# Nanobody substitutions against a HEPN domain protein

A glutamate sits on a helix between an alanine and an isoleucine, a charge amid nonpolar neighbors. It belongs to our target, a HEPN domain-containing protein from Erysipelotrichaceae, and the binder facing it is a nanobody. Every structure and binding effect described here is computed, and none is measured.

Target sequence: MPIQLNTKEFYWIKKALDAARDSISRGWYQSALLELRKPAKRLAEQPLPNRLQALVLLTQAQAYRGLNSTTKELKSLKAAQEIFTGIEDSDSNESIACSDRIREIETILTK

Starting nanobody: QVQLQESGGGLVQPGGSLRLSCAASGTISSFSRRGWYRQAPGKERELVASIFGLYGIYYAESVEGRFTISRDNVKNTLYLQMNSLKPEDTAMYYCRDNSYRSWGQGTQVTVSS

Predicted complex (target, then binder):
């Protein structure tokens, strides 16, 4: 099985990400997670984590937030944060929002 | 140059447990993805579980809840704890670190009454 994403797979994953975001906007959180299942698998097969995987993780975190699954939300956010750090992308809006949400959750959980 | 060595396979009854180990003989980047793959006779090699960093954990749907991937940075070793084993888990299990791109010899897991 090929390890690297080709152009067709890249666009397929982006379309699934857009569909999952649309599902979340409609309150269909479990549907969003199902739509992300195959993208998450394909990205886990890549040699290194990448920004597209971070975006999938953030979208999964948003779905878990909608389901009140705080532990799963936090794990997804922390995995995305690790990717942003590893690719040296700490200044993007997505990276900042990710770190802010982690801090918010951890403040609640340590009380 | 880093070499990977899998161990811990064996014959076990359904419902049993095994712990696989993958020792590395050099420095491995914490950002590199590490994982366990398996290949049953007549089937393609498939991803079972992978990890990057501390939180970047993925499990195949068929093993989620039963298998646990972990690592020991001091021993430079990757683990796969396999619980509630089923005959369908019978396969050769391979460790991979994507920094090295090669496959080892694997360790056989056989689940049979």

Numbering runs sequentially along each chain rather than by an antibody scheme, and residues belong to the binder unless marked as the target's. Each mutant is built from and compared with the baseline, the best design so far.

## R33→F/F52→D/N98→T

The modeled complex with this mutant is likely far looser than with the starting design. R33, in CDR1, hydrogen bonds to target Q53 and the backbone of target L43, A44 and Q46, which phenylalanine's side chain cannot do. Aspartate puts a charge where F52, in CDR2, lies against target P49, Q53 and I83. N98, in CDR3, rests on target P47. No reliable pose emerges, and any of the three could be responsible.

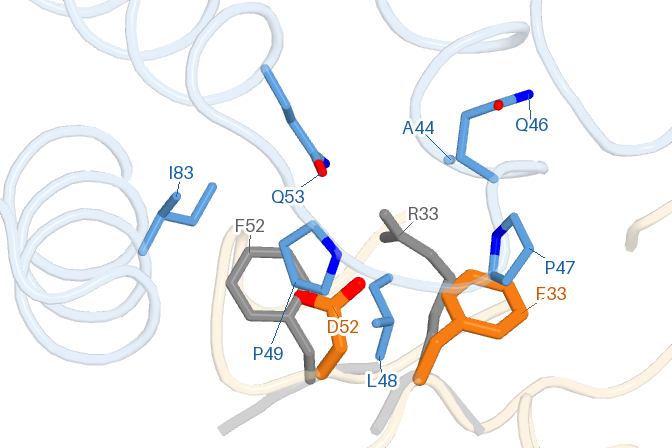
R33→F/F52→D overlaid on the baseline pose near target A44, P49 and Q53, with old side chains gray, new ones orange and target residues blue. Here and below, any dashes link polar atoms that lie close in one sampled model; the description keeps to bonds found in a majority of the models.

## G56→V

This CDR2 substitution appears to enhance binding in the model. Glycine only grazes target A79 and E82. Valine nestles against both, reaches target I83 and adds a backbone hydrogen bond to target E82. Filling this space with a small hydrophobic group probably outweighs the packing that F31 and F52 give up elsewhere. V56 joins the baseline.

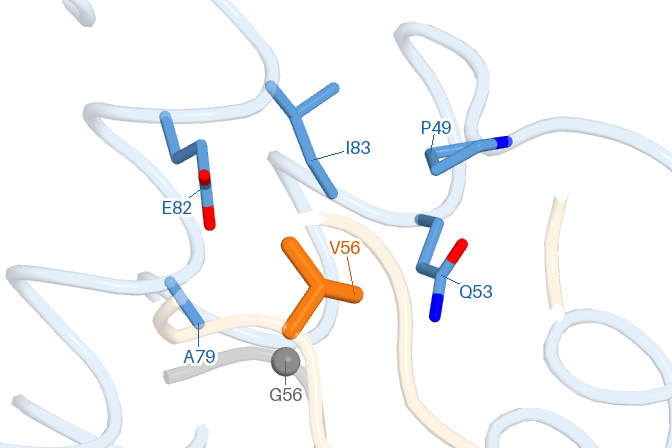
G56→V beside target A79, E82 and I83.

## F52→Y/L54→I/Y55→K

This CDR2 mutant is predicted to bind much less avidly than the baseline. Beforehand, F52 touches target P49, L54 and Y55 hydrogen bond to target E82 through their backbones, and Y55 covers target K78, A79 and E82. The mutant has no dependable pose. An added hydroxyl may crowd the proline, or the new lysine may be repelled by target K78.

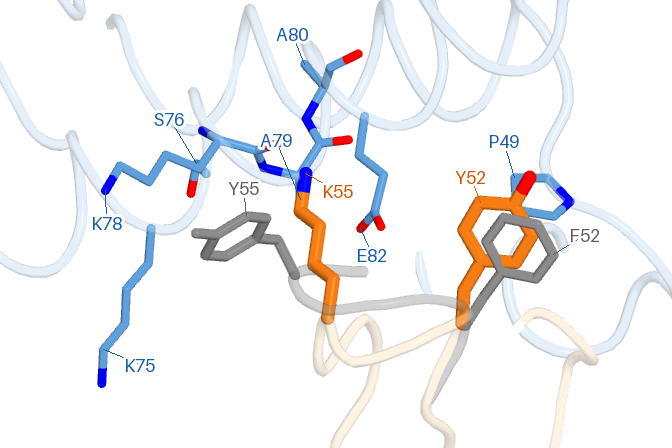
F52→Y/Y55→K overlaid on the baseline pose near target P49, K78 and E82.

## Y55→H/S99→T/R101→G

When these substitutions are introduced, the predicted complex is tighter. The smaller ring of H55 keeps the contact with target K78 and the backbone bond to target E82, though it no longer packs on target A79 or E82. In CDR3, T99 hydrogen bonds to the backbone of target P47, where serine had no stable contact, and G101 removes an arginine that only brushed target M1. The new bond is a plausible contributor, although V56 loses its own. All three carry forward, with the credit undivided.

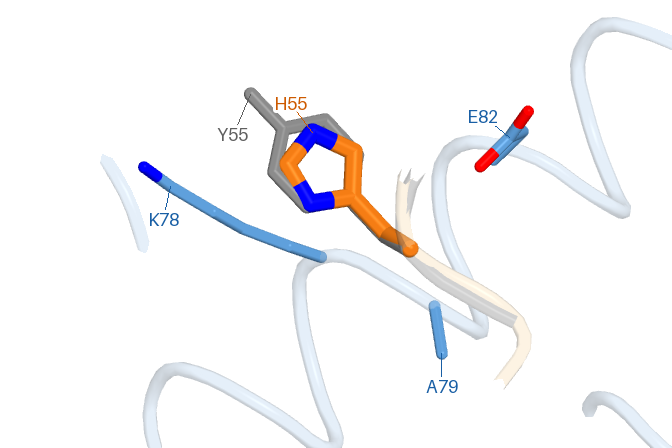
Y55→H beside target K78, A79 and E82.

## R33→P/G53→N/L54→M

With this trio, the binder's modeled hold loosens. Proline still touches target P49 but loses all of arginine's hydrogen bonds. N53, in CDR2, bonds to target E82, which glycine scarcely reached, while positions 54 and 55 lose their backbone bonds to it. The new bond seems a poor trade for those lost.

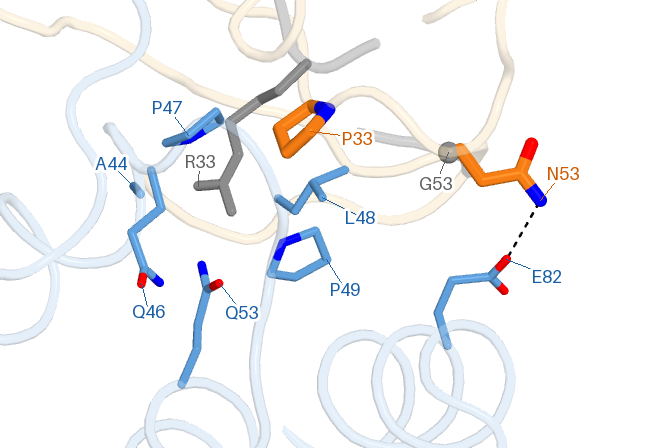
R33→P/G53→N near target A44, P49, Q53 and E82.

## L54→M/Y58→R

This mutant is expected to bind far less strongly, and its pose is uncertain. L54 supplies a backbone bond to target E82, while Y58, also in CDR2, lies across target A40, K41 and A44. Arginine would replace a ring suited to these nonpolar surfaces with a positive charge beside a lysine, though methionine may also contribute.

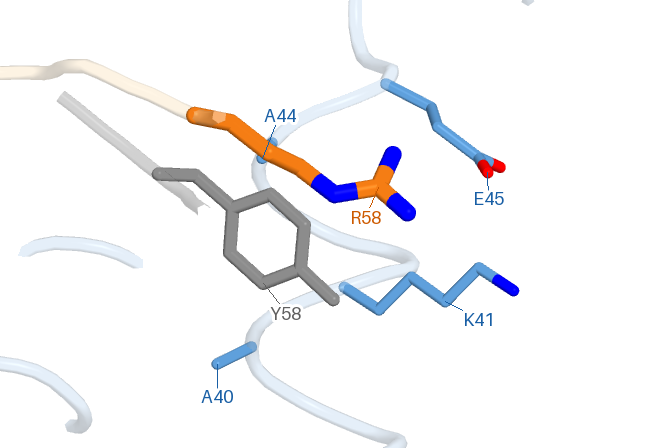
Y58→R near target A40, K41 and A44.

## L54→E/Y58→D

The computed complex with this mutant is likely much looser than with the baseline. E54 keeps the backbone bond but brings a like charge near target E82. D58 touches only target A44, leaving target A40 and K41 uncovered. A negative charge near that lysine does not appear to replace the ring's broad contact.

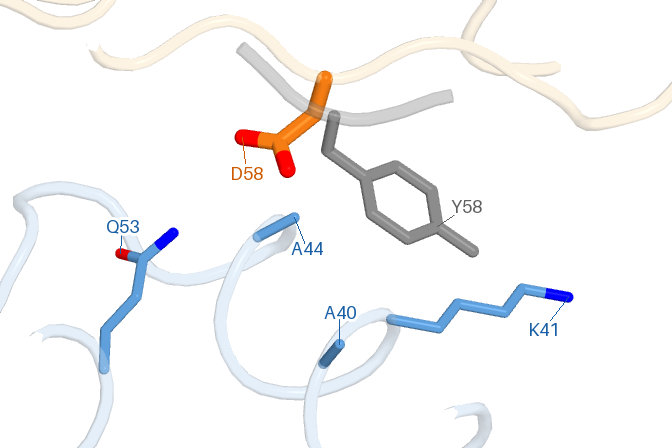
Y58→D near target A40, K41 and A44.

## L54→M/R96→S

This pair appears to impair binding severely in the model. M54 retains the backbone bond to target E82, and position 96, in CDR3, has no lasting target contact before or after. R33 slips from target L43 and P49, but other contacts form, so the interface does not readily explain so large a drop.

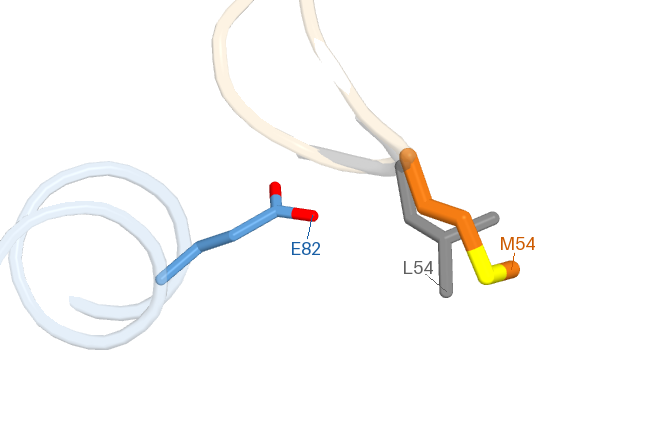
L54→M beside target E82.

## Y58→K

This mutant is predicted to bind far less avidly than the baseline, and no credible pose is found. Here the change at position 58 stands alone. A flexible, charged chain is probably a poor substitute for tyrosine's flat face against target A40, K41 and A44.

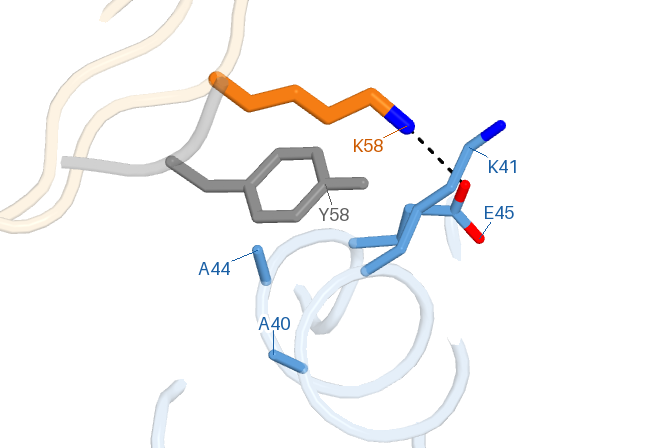
Y58→K near target A40, K41 and A44.

## L54→K/N98→S

When this pair is introduced, predicted binding is about the same, so the baseline stays. K54 keeps the backbone bond to target E82 without forming a salt bridge. S98 exchanges asparagine's hydrogen bond to the backbone of target E45 for one to the backbone of target P47, apparently an even trade.

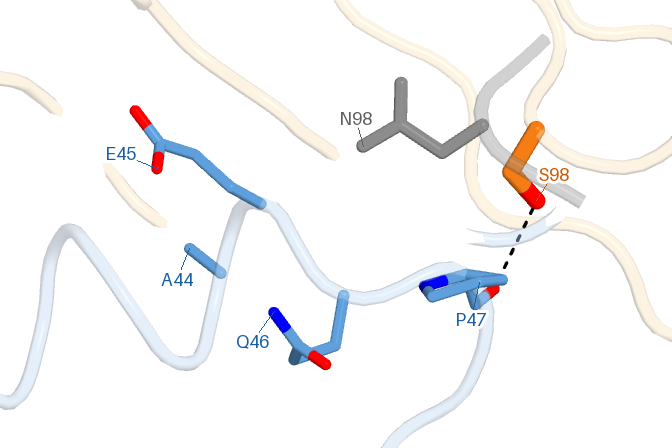
N98→S near target E45 and P47.

## R33→W/G53→N/Y58→W

With these substitutions, the binder's predicted hold loosens sharply, leaving no trustworthy pose. Tryptophan cannot reproduce R33's spread of hydrogen bonds and may be too bulky where Y58 meets target A40, K41 and A44. N53 also adds a side chain near target E82. These effects cannot be separated.

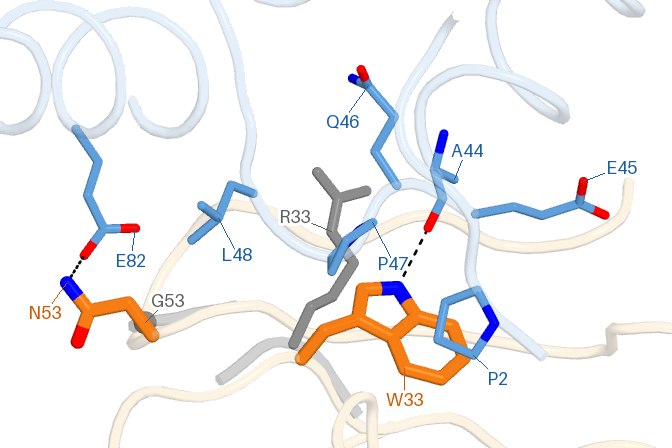
R33→W/G53→N near target A44, Q46 and E82.

## L54→I/N98→I

This mutant is expected to bind more strongly. I54 preserves the backbone bond to target E82. I98 gives up a hydrogen bond to target E45 and packs against that residue instead, plausibly on the nonpolar stem of its side chain. S50 gains a bond to the backbone of target A44, and T99 settles against target P47, suggesting a closer fit. Both substitutions enter the baseline, and neither can be credited alone.

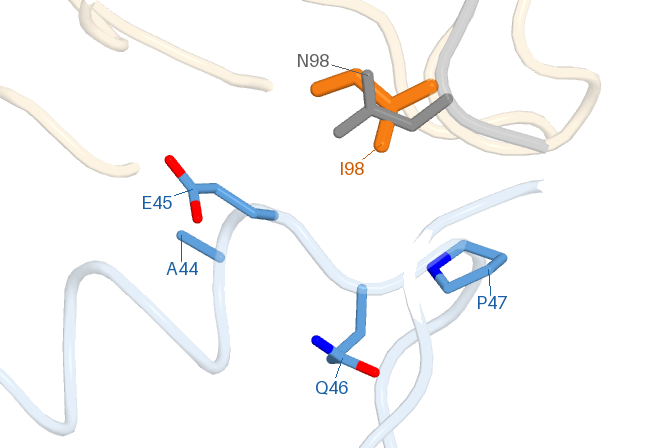
N98→I near target A44, E45 and P47.

## R33→Y/G53→Y/Y100→M

The modeled complex with this mutant is likely far looser than with the baseline. Y33 reaches target L48 and P49 and still bonds to target Q53, but arginine's bonds to the target backbone disappear. Y53 leans on target E82, and M100, in CDR3, loses a faint contact with target P2. S50 and framework residue L47 also let go of target A44, so the added rings may push that side of the interface apart.

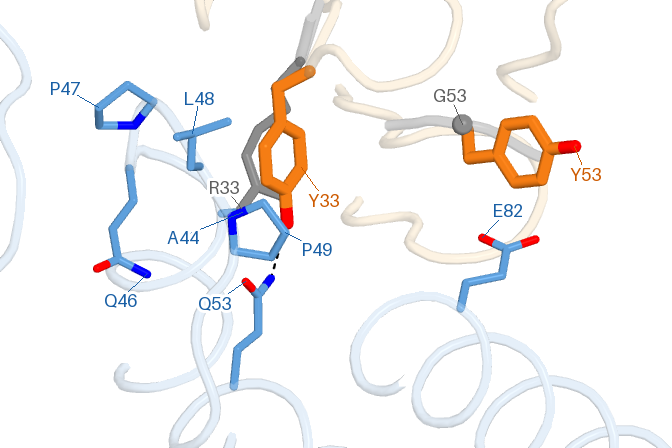
R33→Y/G53→Y near target L48, P49, Q53 and E82.

## V56→N/Y100→W

This pair appears to weaken binding in the model. N56 hydrogen bonds to target Q53 and E82 and still touches target I83, but loses valine's packing on target A79 and E82. W100 reaches target M1. The new polar contacts may not repay the lost hydrophobic fit.

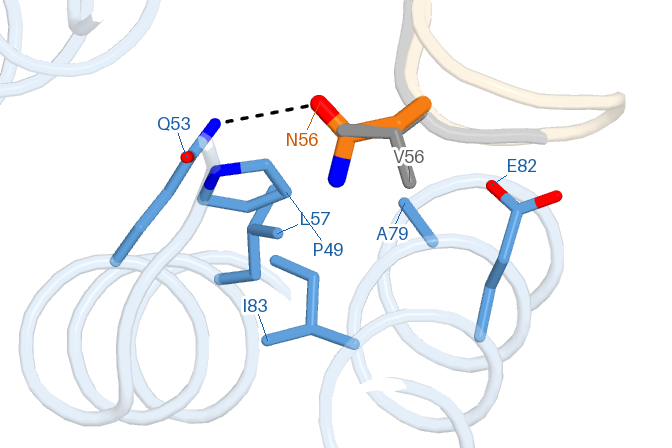
V56→N near target Q53, A79, E82 and I83.

## F52→L

This mutant is predicted to bind less avidly than the baseline. Leucine keeps phenylalanine's contact with target P49 but misses target L48. R33 also loses its bonds to the backbone of target L43 and A44, suggesting that the ring helps hold the arginine in place.

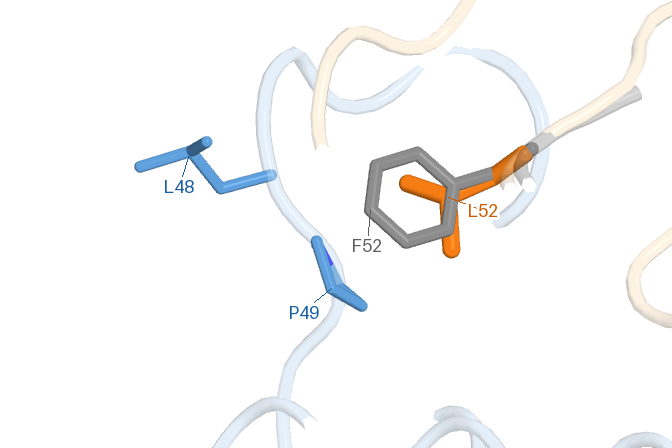
F52→L beside target L48 and P49.

## V56→K

When lysine is introduced here, the predicted complex is much weaker and has no reliable pose. Valine fits against target A79, E82 and I83. A long, charged side chain probably cannot occupy that partly hydrophobic space, even with a glutamate nearby.

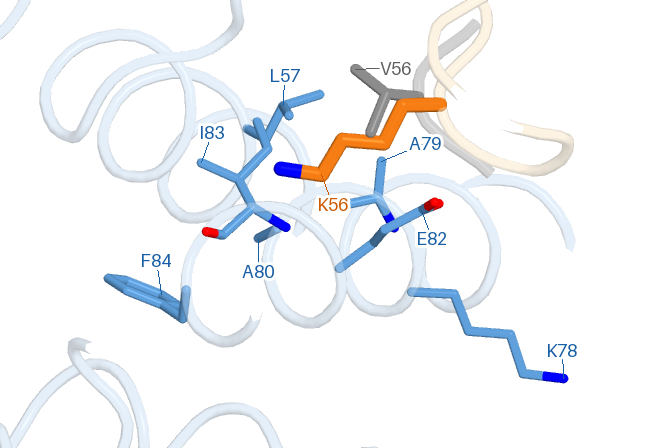
V56→K overlaid on the baseline pose near target A79, E82 and I83.

## The resulting design

The best design carries L54→I/Y55→H/G56→V/N98→I/S99→T/R101→G. It is predicted to bind far better than the starting nanobody, with a confidently modeled interface.

Final sequence: QVQLQESGGGLVQPGGSLRLSCAASGTISSFSRRGWYRQAPGKERELVASIFGIHVIYYAESVEGRFTISRDNVKNTLYLQMNSLKPEDTAMYYCRDITYGSWGQGTQVTVSS

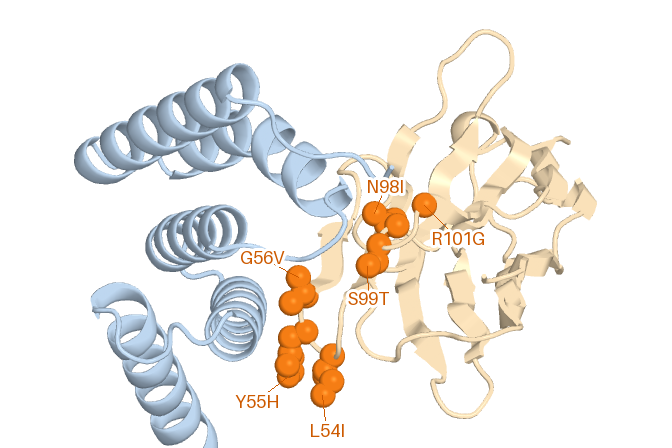
The final complex, with the target pale blue, the binder pale orange and changed side chains as orange spheres.

## What this target wants

The predictions favor arginine at 33, bonding to target Q53 and the backbone of target L43, A44 and Q46, although it is never replaced alone. They favor phenylalanine at 52 against target L48 and P49, valine at 56 against target A79, E82 and I83, and tyrosine at 58 across target A40, K41 and A44.

Around this core, I54 and H55 offer their backbones to target E82, I98 rests on target E45, and T99 bonds to the backbone of target P47, though each is supported only in combination. The framework adds L47 against target A44 and E45, and a salt bridge from E61 to target R37.

The predictions argue against charges at 56 or 58 and a smaller side chain at 52. Replacing G53 or placing methionine at 54 also accompanies only weaker predicted binding, always alongside other substitutions. Overall, snug nonpolar packing and hydrogen bonds involving backbone fare better than new charges placed near the target's own.